Nanobody substitutions against glycerol-3-phosphate cytidylyltransferase

The target is bacterial glycerol-3-phosphate cytidylyltransferase, an enzyme that makes CDP-glycerol.

Target sequence: MYKIGYTQGVFDMFHIGHLKLINRAKKQCETLIVGVNSDNLVKKYKKKTPVIGELERAEIVRNLKSVDECIIVSTLDKVELCNKYQFDVVFIGDDWKGNKRWIQTEKDLEKCGKGVKVVYLPYTPNISSTILRSEKHCIKQV

Starting nanobody: QVQLQESGGGLVQAGGSLRLSCAASGSFLQIGVMGWYRQAPGKQREFVAISLTRLMIPAGSVKGRFTISRDNAKNTVYLQMNSLEPEDTAVYYCNVEGGAGEYWGQGTQVTVSA

Modelled complex:
Amino acid sequence: MYKIGYTQGVFDMFHIGHLKLINRAKKQCETLIVGVNSDNLVKKYKKKTPVIGELERAEIVRNLKSVDECIIVSTLDKVELCNKYQFDVVFIGDDWKGNKRWIQTEKDLEKCGKGVKVVYLPYTPNISSTILRSEKHCIKQV
Amino acid sequence: QVQLQESGGGLVQAGGSLRLSCAASGSFLQIGVMGWYRQAPGKQREFVAISLTRLMIPAGSVKGRFTISRDNAKNTVYLQMNSLEPEDTAVYYCNVEGGAGEYWGQGTQVTVSA
């Protein structure tokens, strides 16, 4: 059981995959901080604007029972974030396991503070903001 | 716009205490992160303490001497500074991050005499 856990995402068009990830993260820490990417941050690295603005995305996330703290963040740099918010673990969906950026992030976080861990959690791979933006998700209902 | 009103700075002898306060007001604000930074002459501004809605994070250099607290209903953050040392002499800045912006107070001088 970690003391302070952190997870970050866009959380655009919030769905059950987001909720399950957050709930799984909370089960492994006493206090869960969730970072919601700012509109400008998403535009910078995805070159797309989220469907739902950052204030509304954060309001939804902050009201989840598993979320102890919700912040809007303007960086992907987990070292910068861990130095400021002093979390002990970063949770991320296992769809990122093996990703080059996250392998480097793991190495960088080992040097942060007392050594910040990265934990990969099961993630529902068939639901995402990209899928929800297309009509295909809604059309495939049985 | 968010407006920040800082108070509580001043001159104090080493070993003494001060309590800073910073009230945020304005037409809109979701205030997620409030805190204090300080800048001594000739040095870079440094982190002192931040408060999320319930989680309080002091910098290691002031842990045990400074306590941050927050009244969410009043959008006000406090910094209780105990066992003050001359090295704590600096301009202390209130900082608020939340919604679509980041805001800084004008700063309040804290001077700790030997």

The site spans strand residues such as Ile33, Glu69 and Ile71, helix residues such as Glu54, Arg62, Lys84 and Tyr85, and Gln86 in a loop. Numbering runs sequentially along each chain, not by an antibody scheme. None of these binders has been made or assayed; all structures and binding effects are predictions. Each round modifies the current lead, initially the starting nanobody, and is compared with it.

1. Binder Leu52, in CDR2, packs against target Ile33, Glu69 and Tyr85. What does L52P do? Prediction: The substitution is computed to be unfavorable and is dropped. Pro52 keeps Glu69 and Tyr85 but trades Ile33 for target Ile71, while binder Leu55 picks up target Thr31. Proline's short ring probably cannot fill the hydrophobic space that leucine reaches.

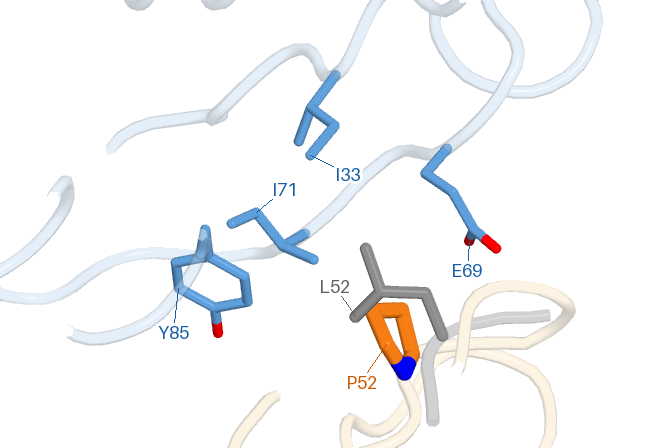
L52P with target Ile33, Glu69, Ile71 and Tyr85; close-ups show the old side chain gray, the new one orange and target residues blue. Throughout, dashed lines are the polar contacts of just the one model drawn; some don't hold up in repeat predictions, and the text doesn't count them.

2. Binder Ile31 has no steady contact, Thr53 hydrogen-bonds to target Glu69 through both backbone and side chain, and Ala100 grazes target Glu54 and Leu55. How does I31H/T53A/A100S fare? Prediction: It is expected to enhance affinity and becomes the current lead. His31 packs against target Arg62, Ala53 keeps only the backbone bond, and the Ser100 backbone bonds to Glu54. The new contacts may outweigh the lost one, but no single substitution can be credited.

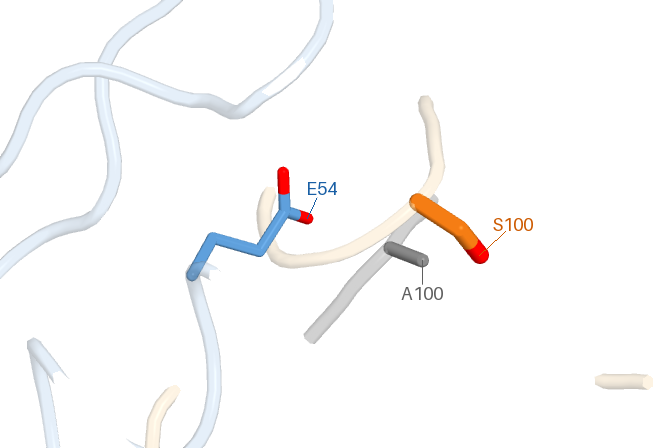
A100S with target Glu54.

3. Binder Ser100, in CDR3, makes a backbone hydrogen bond to target Glu54. What follows from S100L? Prediction: The computed effect is neutral, and serine stays. Leu100 loses the bond and only brushes target Glu54 and Leu55, suggesting that this bond is not decisive.

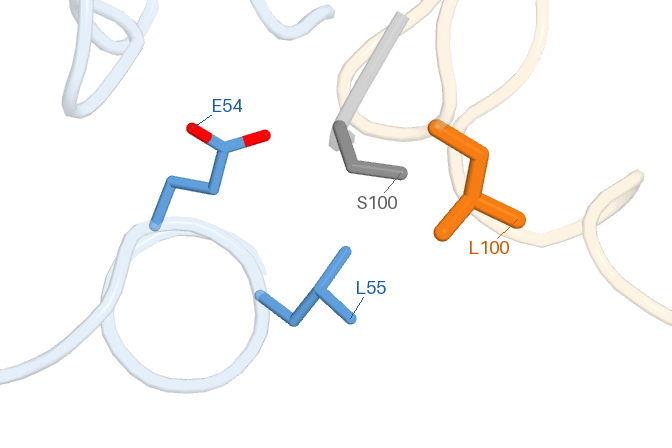
S100L with target Glu54 and Leu55.

4. Binder Ile50, in CDR2, rests on target Lys84 and Tyr85. What is the effect of I50V? Prediction: It is computed to be favorable and is carried forward. Val50 keeps both partners, and binder framework residue Phe47 now packs against Lys84. Removing one methylene may let the neighboring framework settle closer to the lysine's aliphatic stem.

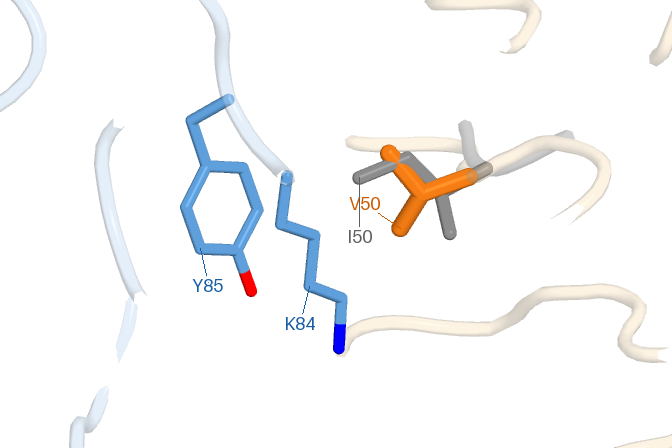
I50V with target Lys84 and Tyr85.

5. Binder Val50 packs against target Lys84 and Tyr85, while Leu29 and Met56 have no steady contacts. How does L29G/V50I/M56D compare? Prediction: Affinity is expected to fall sharply, so the current lead stands. Ile50 keeps the same partners and Gly29 and Asp56 find none, but binder Phe47 leaves Lys84 and binder Val33 leaves Tyr85. Weaker packing may contribute, though the three effects cannot be separated here.

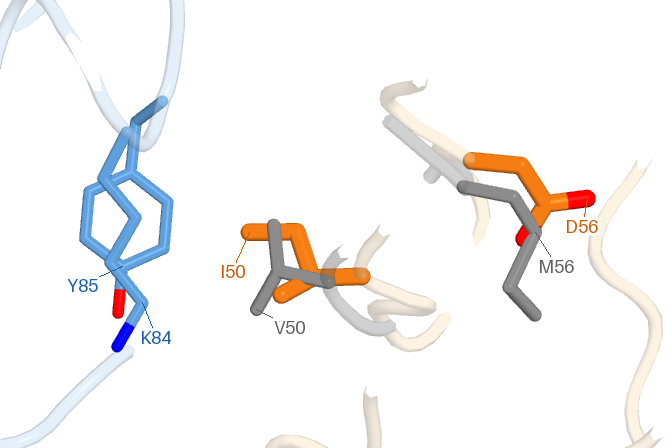
V50I and M56D with target Lys84 and Tyr85.

6. Binder Met56, in CDR2, has no steady target contact. What does M56D do alone? Prediction: It is computed to be unfavorable and is set aside. Asp56 also finds no partner, and binder Ser100 loses its bond to target Glu54. The contacts offer little explanation; a negative charge may unsettle the loop between binder Leu55 and Ile57, both of which touch the target.

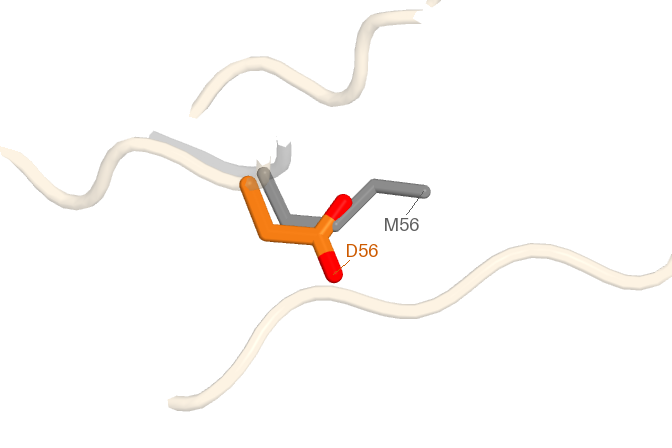
M56D, with no target residue close enough to draw.

7. In the current lead, Gln30 and Met56 lack steady contacts, and Val50 meets target Lys84 and Tyr85. What comes of Q30G/V50I/M56D? Prediction: The set is computed to be strongly unfavorable and is discarded. Gly30 and Asp56 make no lasting contact, and Ile50 keeps valine's partners. Binder Arg54 gains a salt bridge to target Asp68, but Phe47 again leaves Lys84. The separate costs of isoleucine and aspartate probably add up.

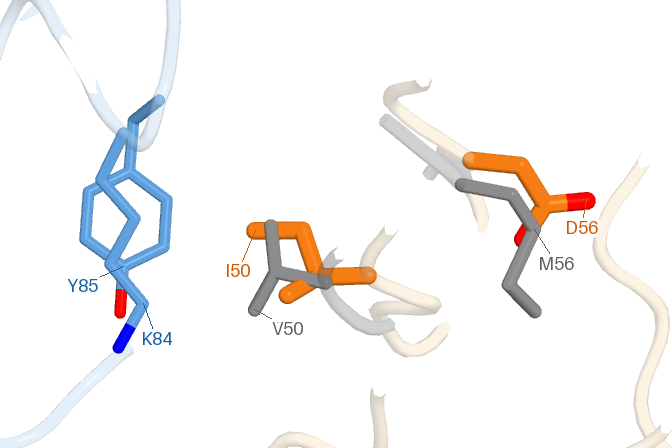
V50I and M56D with target Lys84 and Tyr85.

8. Binder Phe28, in CDR1, touches target Leu55 in the starting design but has no steady partner in the current lead. What happens with F28L? Prediction: Expected affinity is about the same, and phenylalanine stays. Leu28 has no partner either, so the aromatic ring appears dispensable.

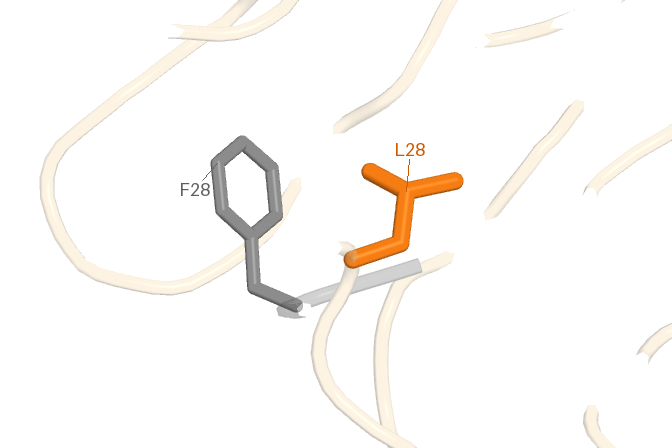
F28L, with no target residue close enough to draw.

9. Binder Gln30 bonds to target Arg62 in the starting design but no longer holds a steady contact. What does Q30G do by itself? Prediction: It is computed to be neutral and is not adopted. Gly30 likewise stays clear of the target. This points toward the other substitutions in round 7, although glycine could matter more in combination.

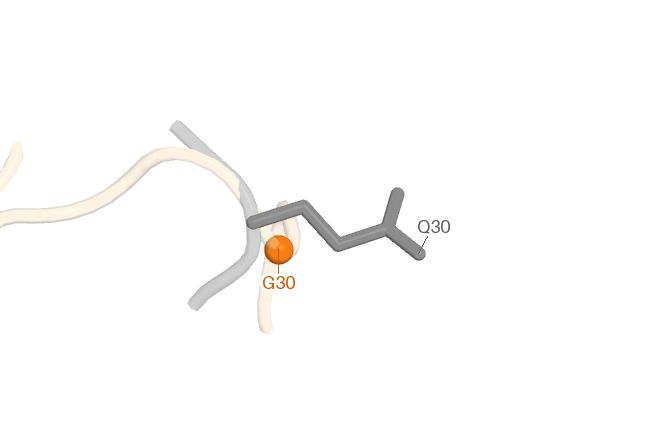
Q30G, with no target residue close enough to draw.

10. Binder Val50 lies against target Lys84 and Tyr85; Met56 and Gly101 have no steady partners. Where does V50I/M56D/G101V stand? Prediction: It is expected to reduce affinity and is not kept. Ile50 retains its partners, while Asp56 and Val101 gain none. Binder Arg54 packs against target Asp68 and forms a salt bridge with it, but Val33 loses Tyr85 and Phe47 loses Lys84. The added ion pair seems unable to offset the changes at 50 and 56.

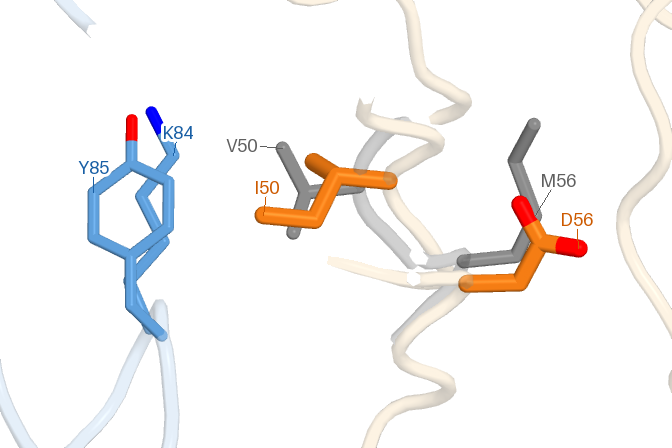
V50I and M56D with target Lys84 and Tyr85.

11. Binder Pro58 hydrogen-bonds through its backbone to target Gln86. How does P58S fare? Prediction: Little change in affinity is expected, and proline remains. Ser58 preserves the bond, as is plausible for a contact that uses main-chain atoms.

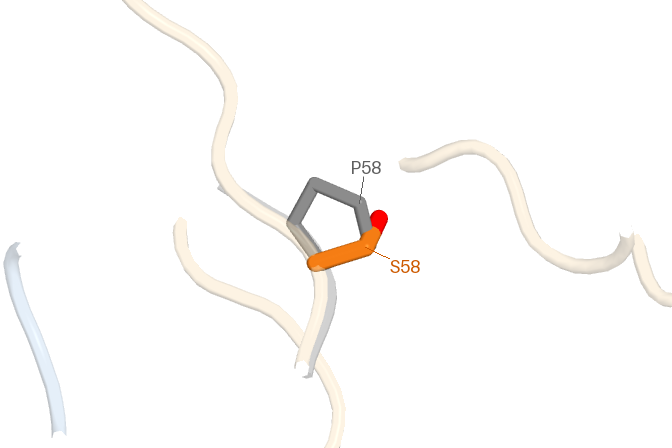
P58S, with no target residue close enough to draw.

12. Binder Leu55 packs against target Ile33 and Glu69 and makes a backbone bond to Glu69. What is the result of L55Y? Prediction: A large loss of affinity is expected, so leucine stays. Tyr55 keeps its bond and packing with Glu69 but loses Ile33. The long, flat ring probably fits this hydrophobic spot less well than a branched aliphatic chain.

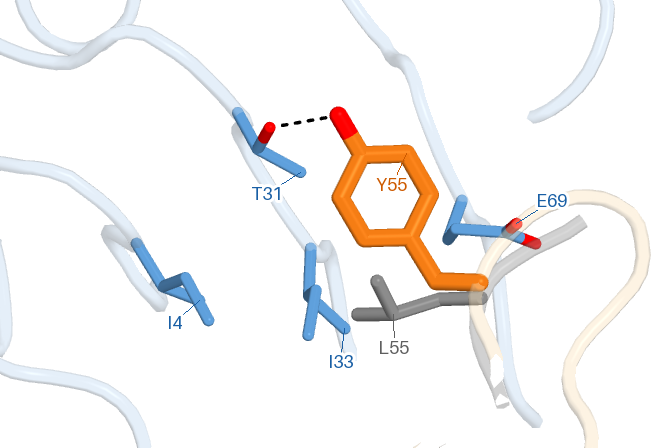
L55Y with target Ile4, Thr31, Ile33 and Glu69.

13. Binder Leu52 sits among target Ile33, Glu69 and Tyr85. What does L52Y do? Prediction: It is computed to be highly unfavorable and is dropped. No reliable binding arrangement emerges, so new contacts cannot be assigned. Tyrosine may be too bulky for the space.

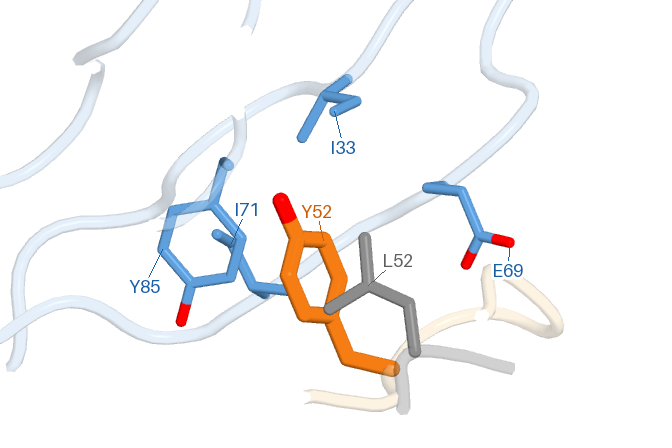
L52Y laid onto the earlier design's pose, with target Ile33, Glu69, Ile71 and Tyr85.

14. Binder Val50 contacts target Lys84 and Tyr85, Gly98 skims target Glu54, and Glu102 has no steady partner. How does V50I/G98K/E102Q compare? Prediction: The net computed effect is neutral, leaving the current lead in place. Ile50 keeps its partners; Lys98 and Gln102 have none. Binder Arg54 gains a salt bridge to target Asp68 and binder Leu55 reaches target Ile4, while Val33 loses target Ile71 and Tyr85. Phe47 stays on Lys84 this time. A more positive CDR3 near Glu54 might offset isoleucine's cost, but neither charge change is tried alone.

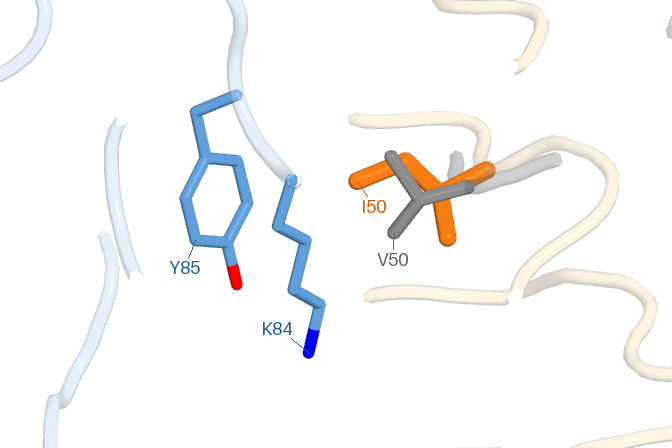
V50I with target Lys84 and Tyr85.

15. Binder Leu52 still packs against target Ile33, Glu69 and Tyr85. What follows from L52G? Prediction: It is expected to reduce affinity greatly and is discarded. The variant cannot be placed on the target with confidence. Glycine presumably leaves a cavity and loosens the loop. With proline and tyrosine also unfavorable, this position seems to need leucine's size and shape.

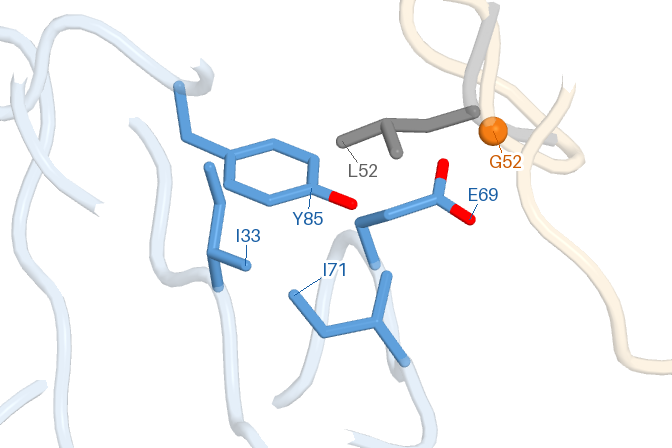
L52G with target Ile33, Glu69, Ile71 and Tyr85.

16. Binder Ala53 makes a backbone hydrogen bond to target Glu69. What is the effect of A53V? Prediction: Computed affinity is essentially unchanged, and alanine is retained. Val53 makes the same bond, as threonine does in the starting design, so the backbone probably matters more than the side chain.

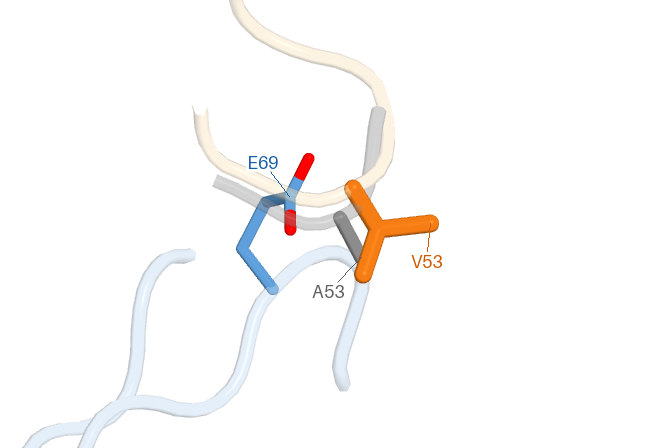
A53V with target Glu69.

17. Binder Leu29 and Gly32 lack steady contacts, while Val50 packs against target Lys84 and Tyr85. What comes of L29G/G32Y/V50I? Prediction: The combination is computed to be strongly unfavorable and is not kept. Gly29 and Tyr32 find no partners, and Ile50 keeps valine's. Binder His31 gains packing with target Ala58 and Ile72, while Phe47 leaves Lys84. A reshaped CDR1 may add to isoleucine's cost. L29G also appears in round 5's large loss, but is never isolated.

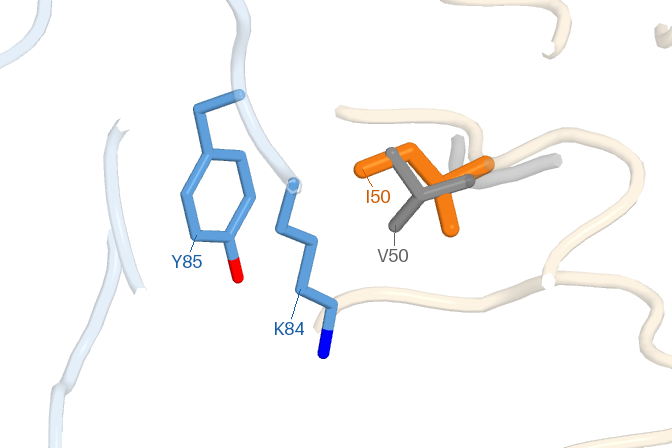
V50I with target Lys84 and Tyr85.

The best design is the lead from round 4, carrying I31H/I50V/T53A/A100S. It is predicted to bind far better than the starting nanobody, with moderate confidence in the modelled interface.

Final nanobody: QVQLQESGGGLVQAGGSLRLSCAASGSFLQHGVMGWYRQAPGKQREFVAVSLARLMIPAGSVKGRFTISRDNAKNTVYLQMNSLEPEDTAVYYCNVEGGSGEYWGQGTQVTVSA

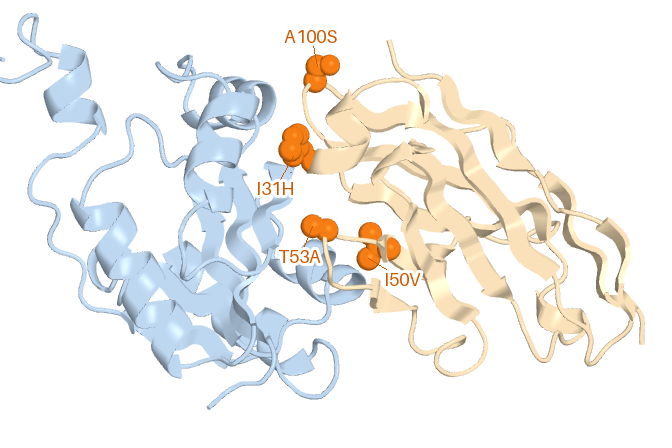
The whole final complex, with the target pale blue, the binder pale orange and side chains that differ from the start as orange spheres.

The predictions favor a binder built around CDR2. Leucines at binder positions 52 and 55 cover target Ile33 and Glu69, and the backbone of binder residues 53 to 55 hydrogen-bonds to Glu69. Valine is preferred at binder position 50, against target Lys84 and Tyr85. Binder Val33 and Ile57 also pack on Tyr85, while Lys84 receives packing from Phe47, a hydrogen bond from Tyr37 and a salt bridge from Glu97. Binder His31 meets target Arg62, and the CDR3 backbone meets target Glu54, though their individual worth is uncertain.

Binder positions 28, 30, 53, 58 and 100 tolerate the single substitutions tried. The predictions argue against proline, glycine or tyrosine at 52, tyrosine at 55, aspartate at 56 and, in most settings, isoleucine at 50, and they suggest caution with glycine at 29 and tyrosine at 32. Above all, they favor well-fitted aliphatic side chains over target Ile33 and Tyr85.